# A nanobody against a HigA family antidote protein

Target, a bacterial HigA family addiction module antidote protein: MSRPPTHPGEYIEETLEELNMSARELSLVLGVPTNRITEIVRGRRGITADTALRIGRWLGTGPDVWMNLQKTWELRTAEQDHGADIERSVRPREVAEADSPVYGT

Starting nanobody, numbered sequentially along the chain: QVQLVESGGGLVQAGGSLRLSCAASGSISRFLTMGWYRQAPGKQRELVAVIIVMSIKLYADSVEGRSTISSDNAKNTVYLQLSSLKPEDTAVYYCNAGYQNEESLAATDDYWGQGTQVTVSS

Modelled complex:
């Protein structure tokens, strides 16, 4: 059973732990302020495109998987926090239905 | 120094499945990353799936839900299971492994296999 989606920072934290590498050391590798890394690891800061490019280059993955993790976390978190309110307050725009029955089913 | 040998490619019908294998000449437990990339004709090489620190499994959007990366440390082998194959999956698939460079935290040492062709026919 799925819990809230994993914040991308959890993967970064696990990587640092396995490498015995500090957030400060990663910040030097990536050329960013140390607090950017610590806040990401703690789930307080998202991964921006700039950070995704830097991590993606470091790990050889490219940026896209990191941006996807961030997108998924943001969407699922927002759905959990606001989904019911959004469904109640925002009506879907009317669209043509290709499969609509002529006389109902 | 490290050799990677891919196998399992071939011709398959759309909707079918393949399992790719990448055997390493040494222990895979020491890799920072190990994974699969692909390159279709006229396109840039792209990530398919990766295991980071032999624990974290990440997938490109194009294959999420229809691929599984796994490892067998005893055999020093990483696998990529692809299912629900589409003609768009046709490419040369490369195994890649990266070490953290011991002299510089900013660098990794990468090793690439020769590639295995996957062709998905309609």
């Amino acid at each position: 059973m799925s819990r809230p989606p994993t914040h991308p920072g959890e993967y970064i934290e696990e990587t640092l732990e396995e490498l015995n590498m500090s957030a400060r050391e990663l910040s030097l590798v990536l050329g960013v302020p140390t607090n950017r890394i610590t806040e990401i690891v703690r789930g307080r800061r998202g991964i921006t495109a700039d950070t995704a490019l830097r991590i993606g280059r470091w790990l050889g993955t490219g940026p896209d998987v990191w941006m996807n993790l961030q997108k998924t976390w943001e969407l699922r978190t927002a759905e959990q926090d606001h989904g019911a309110d959004i469904e109640r307050s925002v009506r879907p725009r009317e669209v043509a239905e290709a499969d609509s029955p002529v006389y109902g089913t | 120094q490290v050799q990677l040998v891919e196998s399992g490619g071939g011709l398959v019908q759309a909707g079918g499945s393949l399992r790719l294998s990448c055997a390493a000449s040494g222990s895979i437990s020491r890799f920072l990353t190990m994974g699969w990339y692909r390159q279709a004709p006229g396109k840039q090489r792209e990530l398919v799936a990766v295991i980071i620190v032999m624990s974290i499994k990440l997938y490109a959007d194009s294959v999420e839900g229809r691929s599984t990366i796994s490892s067998d440390n005893a055999k020093n082998t990483v696998y990529l299971q692809l299912s629900s194959l589409k003609p768009e999956d046709t490419a040369v698939y490369y195994c890649n492994a990266g070490y953290q460079n011991e002299e510089s935290l900013a660098a990794t040492d990468d090793y690439w296999g020769q590639g295995t062709q996957v062709t998905v026919s309609s």

All structures and outcomes here were computed, and none was measured in a laboratory.

## Threonine 33 to aspartate, leucine 58 to alanine, tyrosine 59 to phenylalanine

This variant was predicted to be severely damaging and could not be placed reliably. In the nanobody's CDR2, Leu58 had packed against target Tyr11, Trp66 and Leu69. Alanine probably left that hydrophobic patch uncovered, while Asp33 brought charge toward target Leu59.

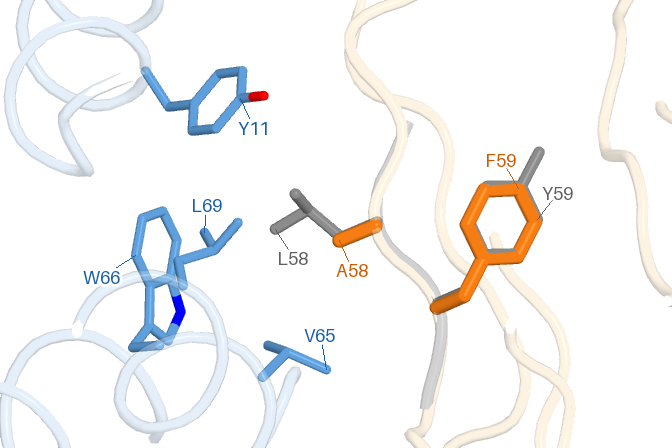
Leucine 58 to alanine and tyrosine 59 to phenylalanine on the earlier pose near target Tyr11 and Trp66, with old side chains gray, new ones orange and target residues blue. Throughout, dashed lines are the polar contacts of just the one model drawn; the description keeps to bonds found in a majority of the models.

## Leucine 32 to methionine, valine 50 to aspartate, valine 53 to glutamate, leucine 58 to phenylalanine

The prediction put this combination far behind the start, with no dependable pose. Nanobody Val53 had rested on target Thr15, Glu18 and Leu19, where a glutamate might be repelled by Glu18.

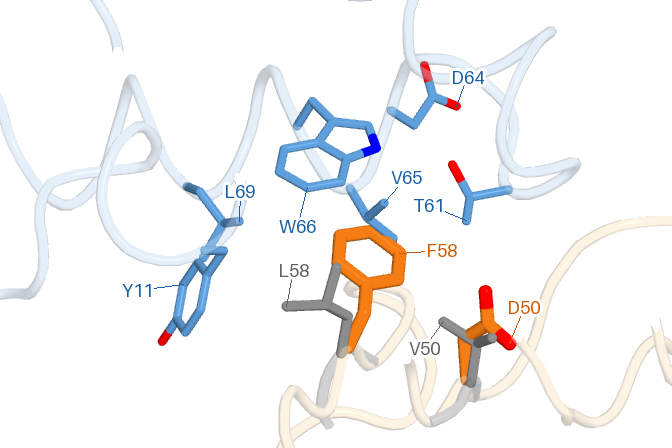
Leucine 58 to phenylalanine and valine 50 to aspartate on the earlier pose, near target Thr61 and Trp66.

## Isoleucine 56 to tryptophan, tyrosine 59 to lysine

These replacements were predicted to be deleterious, and the nanobody shifted position. Its Ile56 had lain against target Tyr11 and Glu14, whereas tryptophan met Glu18 and Leu19. The large ring may not have fitted the original site.

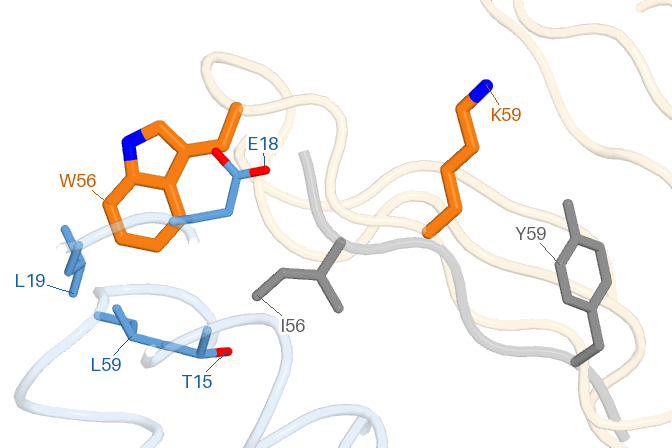
Isoleucine 56 to tryptophan and tyrosine 59 to lysine near target Glu18 and Leu19, with the old binder laid onto the new pose.

## Leucine 32 to phenylalanine, isoleucine 56 to phenylalanine, threonine 108 to alanine

This variant scored far below the start, and its placement was uncertain. Rigid rings may have crowded the sites where nanobody Leu32 had met target Leu19 and Leu59, and Ile56 had met target Tyr11.

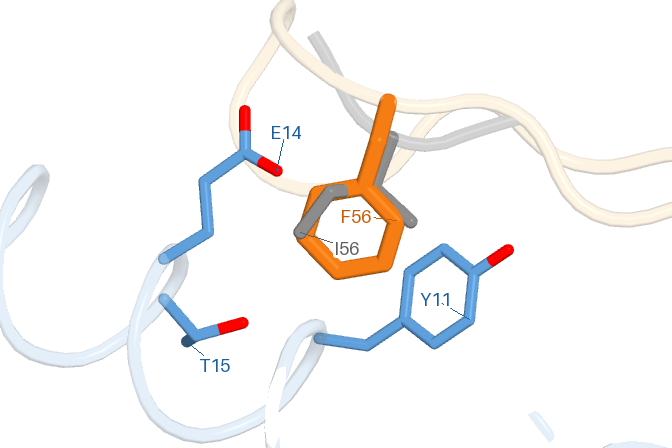
Isoleucine 56 to phenylalanine beside target Tyr11, Glu14 and Thr15.

## Threonine 33 to phenylalanine, isoleucine 52 to aspartate, isoleucine 56 to leucine, leucine 105 to serine

Strong destabilization was predicted, and no convincing complex emerged. Nanobody Ile52 had covered target Thr15 and Trp66, and Leu105 in CDR3 had covered target Met21 and Glu25. Smaller polar residues probably served both sites poorly.

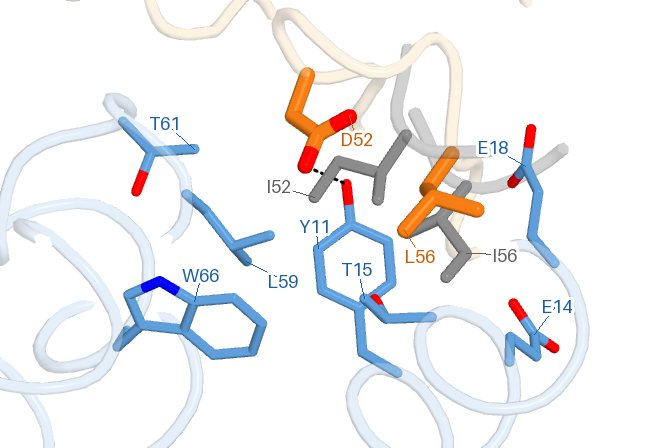
Isoleucine 56 to leucine and isoleucine 52 to aspartate near target Tyr11, Thr15 and Trp66.

## Isoleucine 52 to glutamine, tyrosine 59 to valine

The pair came out far behind in the prediction, without a trustworthy pose. Nanobody Gln52 may have been too polar for target Trp66. Nanobody Tyr59 had only grazed target Val65, but could have supported its own loop.

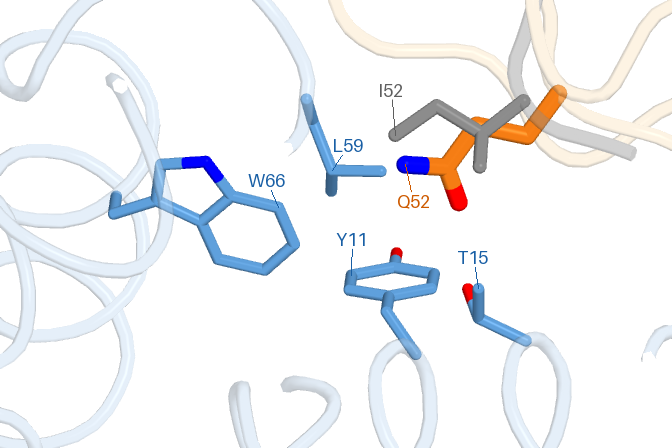
Isoleucine 52 to glutamine on the earlier pose, near target Thr15 and Trp66.

## Tyrosine 59 to lysine, leucine 105 to methionine

This variant was predicted to be highly deleterious. Nanobody Met105 kept leucine's packing on target Met21 and Glu25 and added a backbone hydrogen bond to target Trp58, while Lys59 still brushed target Val65. The contacts did not explain the decline.

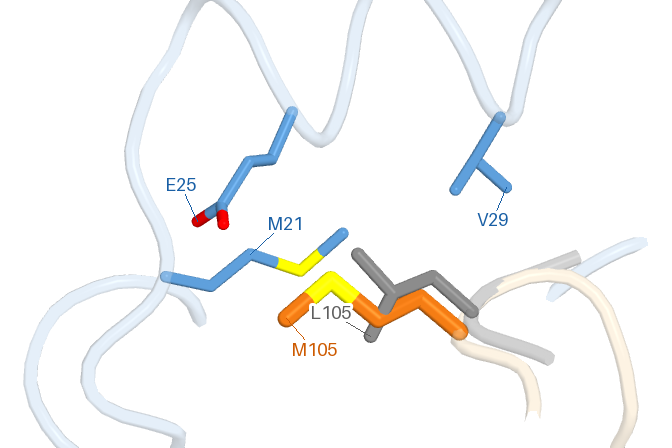
Leucine 105 to methionine beside target Met21, Glu25 and Val29.

## Serine 55 to tyrosine, leucine 105 to lysine, threonine 108 to valine

The prediction was essentially neutral, and the start remained the best design so far. Nanobody Tyr55 traded serine's hydrogen bond with target Glu14 for packing on Glu14 and Glu18. Nanobody Lys105 traded packing for a salt bridge to target Glu25. Gains and losses may have cancelled.

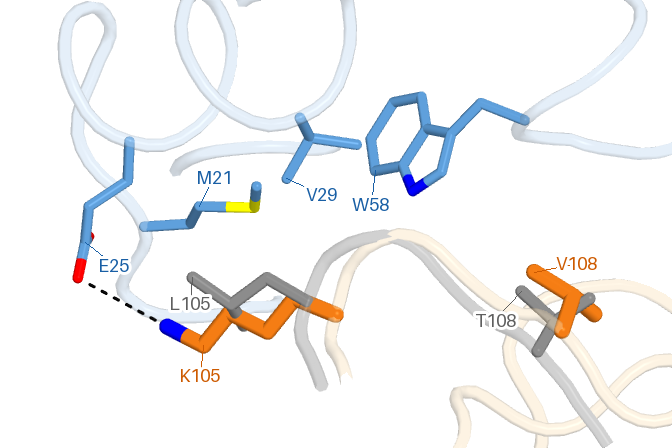
Leucine 105 to lysine and threonine 108 to valine near target Glu25 and Trp58.

## Valine 53 to histidine, serine 55 to histidine, isoleucine 56 to lysine, leucine 105 to tryptophan

Together these were predicted to be very damaging, leaving the pose unresolved. The CDR2 replacements remodelled the surface facing target Tyr11, Glu14 and Glu18, and any attraction of lysine to those glutamates was apparently insufficient.

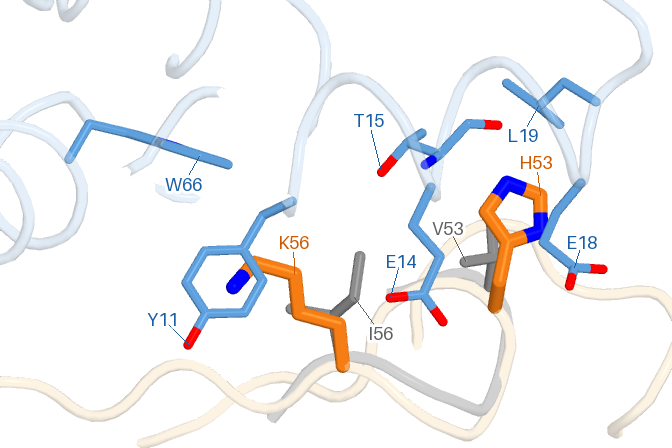
Valine 53 to histidine and isoleucine 56 to lysine on the earlier pose, near target Tyr11, Glu14 and Glu18.

## Valine 53 to isoleucine, isoleucine 56 to phenylalanine, tyrosine 59 to arginine, threonine 108 to proline

This set scored far below the start and gave no reliable placement. A ring at nanobody position 56 may again have fitted poorly against target Tyr11, though proline could also have distorted CDR3.

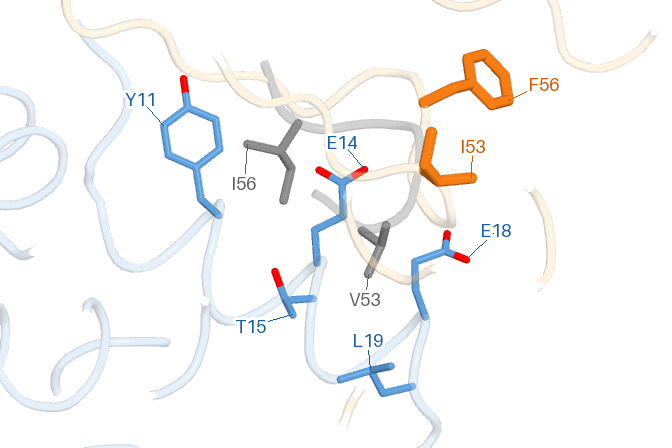
Isoleucine 56 to phenylalanine and valine 53 to isoleucine on the earlier pose, near target Tyr11 and Leu19.

## Valine 53 to serine, alanine 106 to leucine, threonine 108 to lysine

The variant was predicted to destabilize the complex greatly, and the pose changed. Neither Ser53 nor Leu106 of the nanobody held a lasting contact. Serine was probably too small to replace valine against target Thr15, Glu18 and Leu19.

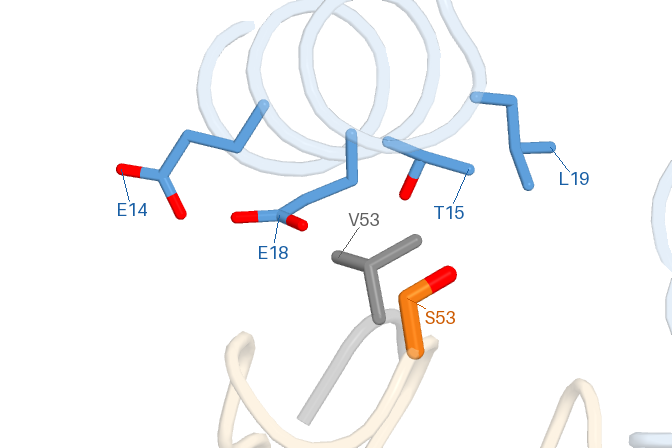
Valine 53 to serine near target Thr15, Glu18 and Leu19.

## Glycine 98 to asparagine, leucine 105 to phenylalanine, alanine 106 to arginine

These CDR3 replacements were predicted to be beneficial and gave a new best design so far. Phe105 preserved packing on target Met21 and Glu25 and gained a backbone hydrogen bond to Trp58. Where alanine had only skimmed target Val29, the longer Arg106 packed against it and hydrogen-bonded to its backbone.

Nanobody Asn98 made only light contact, but Thr33 gained a hydrogen bond to the backbone of target Leu59, and Val50 took over from Leu47 against target Thr61. The benefit may have been shared among the replacements, all of which were kept.

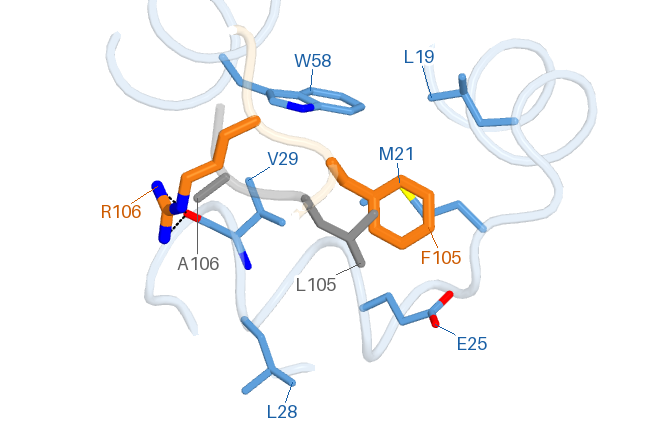
Leucine 105 to phenylalanine and alanine 106 to arginine near target Met21, Glu25, Val29 and Trp58.

## Leucine 32 to valine, valine 53 to lysine, methionine 54 to leucine, alanine 107 to proline

This variant came out ahead of the best design so far in the prediction and was carried forward. Nanobody Pro107 packed on target Trp58, which alanine had hardly reached; proline rings often sit well on aromatic faces. Lys53 retained valine's packing on target Glu18 and Leu19, plausibly through its hydrocarbon stem.

Nanobody Val32 kept target Leu19 but released Leu59, Ile52 lost packing, and Leu54 had no stable contact. The gain could not be assigned to one replacement.

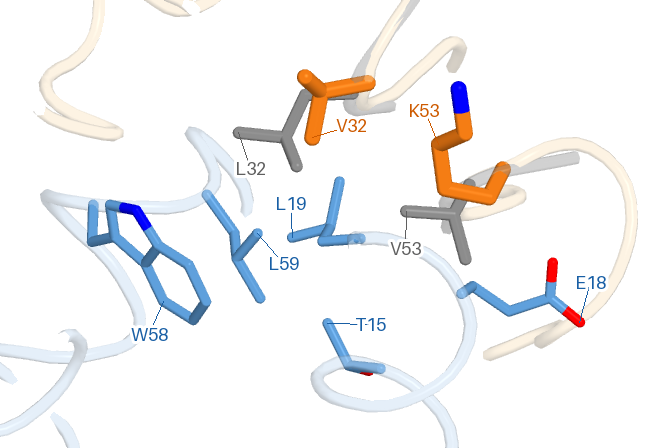
Valine 53 to lysine and leucine 32 to valine near target Glu18, Leu19 and Leu59.

## Threonine 33 to glycine, phenylalanine 105 to leucine

The prediction fell far below the best design so far, with no credible pose. Glycine removed the nanobody side chain that had hydrogen-bonded to target Leu59. Leucine had served at nanobody position 105 originally, which cast some suspicion on the glycine.

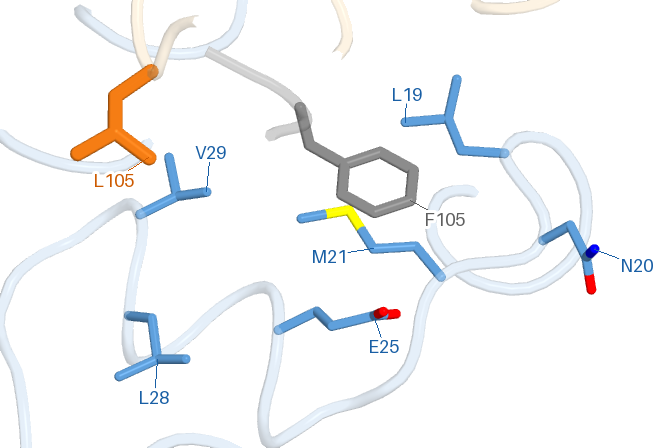
Phenylalanine 105 to leucine on the earlier pose, near target Met21 and Glu25.

## Isoleucine 56 to leucine, arginine 106 to tyrosine

Severe damage was predicted, and the placement became uncertain. Nanobody Arg106, by then hydrogen-bonded to the backbone of target Leu28, offered a flexible reach that tyrosine might not match. Leucine's different branching could also have disturbed the fit against target Tyr11.

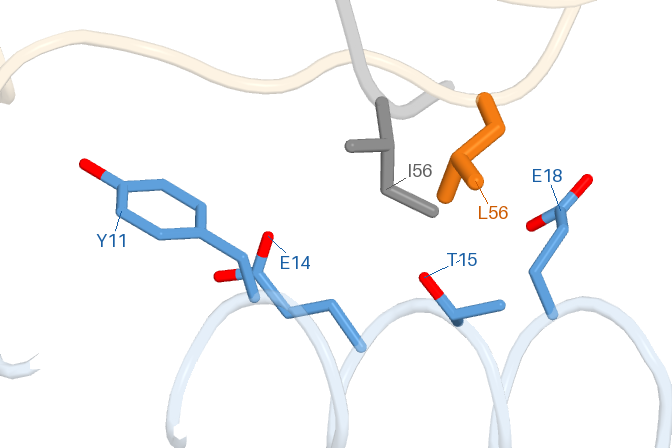
Isoleucine 56 to leucine beside target Tyr11 and Glu14.

## Serine 104 to threonine, aspartate 110 to glutamate

This conservative pair was predicted to be advantageous and was retained. Nanobody Thr104, like serine, only grazed target Val29, and Glu110 made no persistent contact, so the effect was probably indirect. Nanobody Gln100 moved from target Leu19 to Trp58, packing there and hydrogen-bonding to its backbone. Nanobody Thr33 regained packing on target Leu59, while Asn98 lost a hydrogen bond it had acquired to that residue.

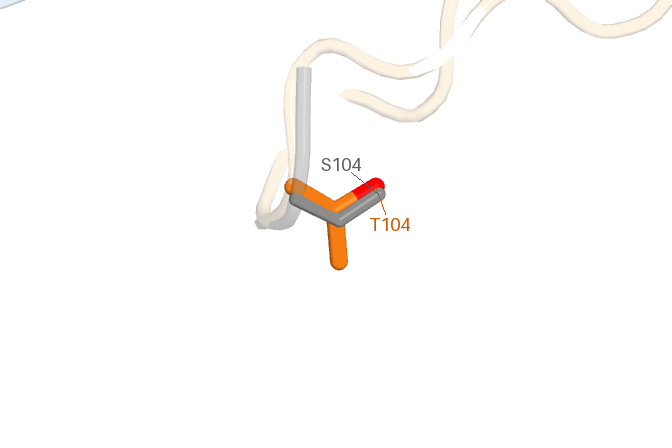
Serine 104 to threonine, with no target residue close enough to draw.

## Valine 50 to histidine, lysine 53 to arginine, phenylalanine 105 to serine, proline 107 to phenylalanine

The variant scored far below the best design so far and lacked a dependable pose. Serine probably could not replace nanobody Phe105 across target Leu19, Met21 and Glu25, and the proline resting on target Trp58 was also gone.

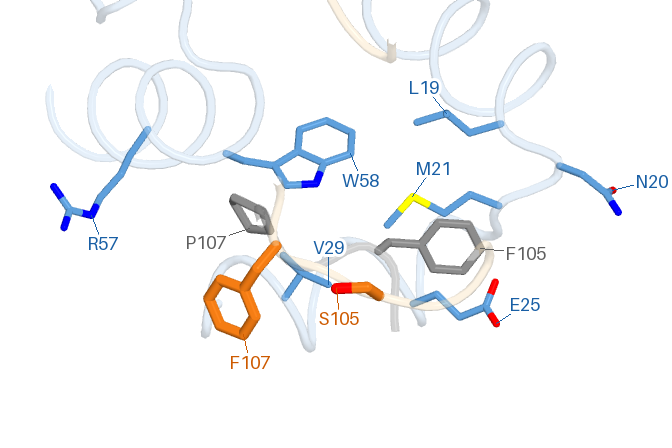
Phenylalanine 105 to serine and proline 107 to phenylalanine on the earlier pose, near target Met21 and Trp58.

## The final design and what the predictions favored

The best design overall combined Val32, Lys53, Leu54, Asn98, Thr104, Phe105, Arg106, Pro107 and Glu110. It scored far above the start, with a confidently predicted interface.

Final nanobody: QVQLVESGGGLVQAGGSLRLSCAASGSISRFVTMGWYRQAPGKQRELVAVIIKLSIKLYADSVEGRSTISSDNAKNTVYLQLSSLKPEDTAVYYCNANYQNEETFRPTDEYWGQGTQVTVSS

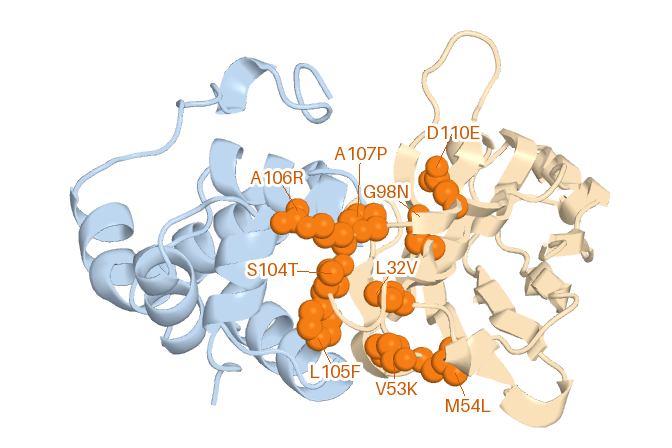
The final complex, with the target pale blue, the nanobody pale orange and changed side chains as orange spheres.

The predictions favored keeping the nanobody's aliphatic Ile56 against target Tyr11 and Glu14, and Leu58 against Tyr11, Val65, Trp66 and Leu69. Nanobody positions 32 and 53 suited side chains with hydrocarbon to offer target Leu19, such as valine and lysine.

In CDR3, they favored a large hydrophobic residue at 105 over target Met21, a long hydrogen-bond donor at 106 near target Leu28 and Val29, and proline at 107 on target Trp58. Nanobody Thr33, Tyr37 and Gln100 hydrogen-bonded to the backbone of target Leu59, Gly60 and Trp58 respectively, while framework Asp61 paired with target Lys71.

The predictions argued against polar residues at nanobody position 52, acidic or small polar ones at 53, serine at 105, and replacing Thr33, Ile56, Leu58 or Tyr59. Because every variant combined several replacements, these preferences remained inferences.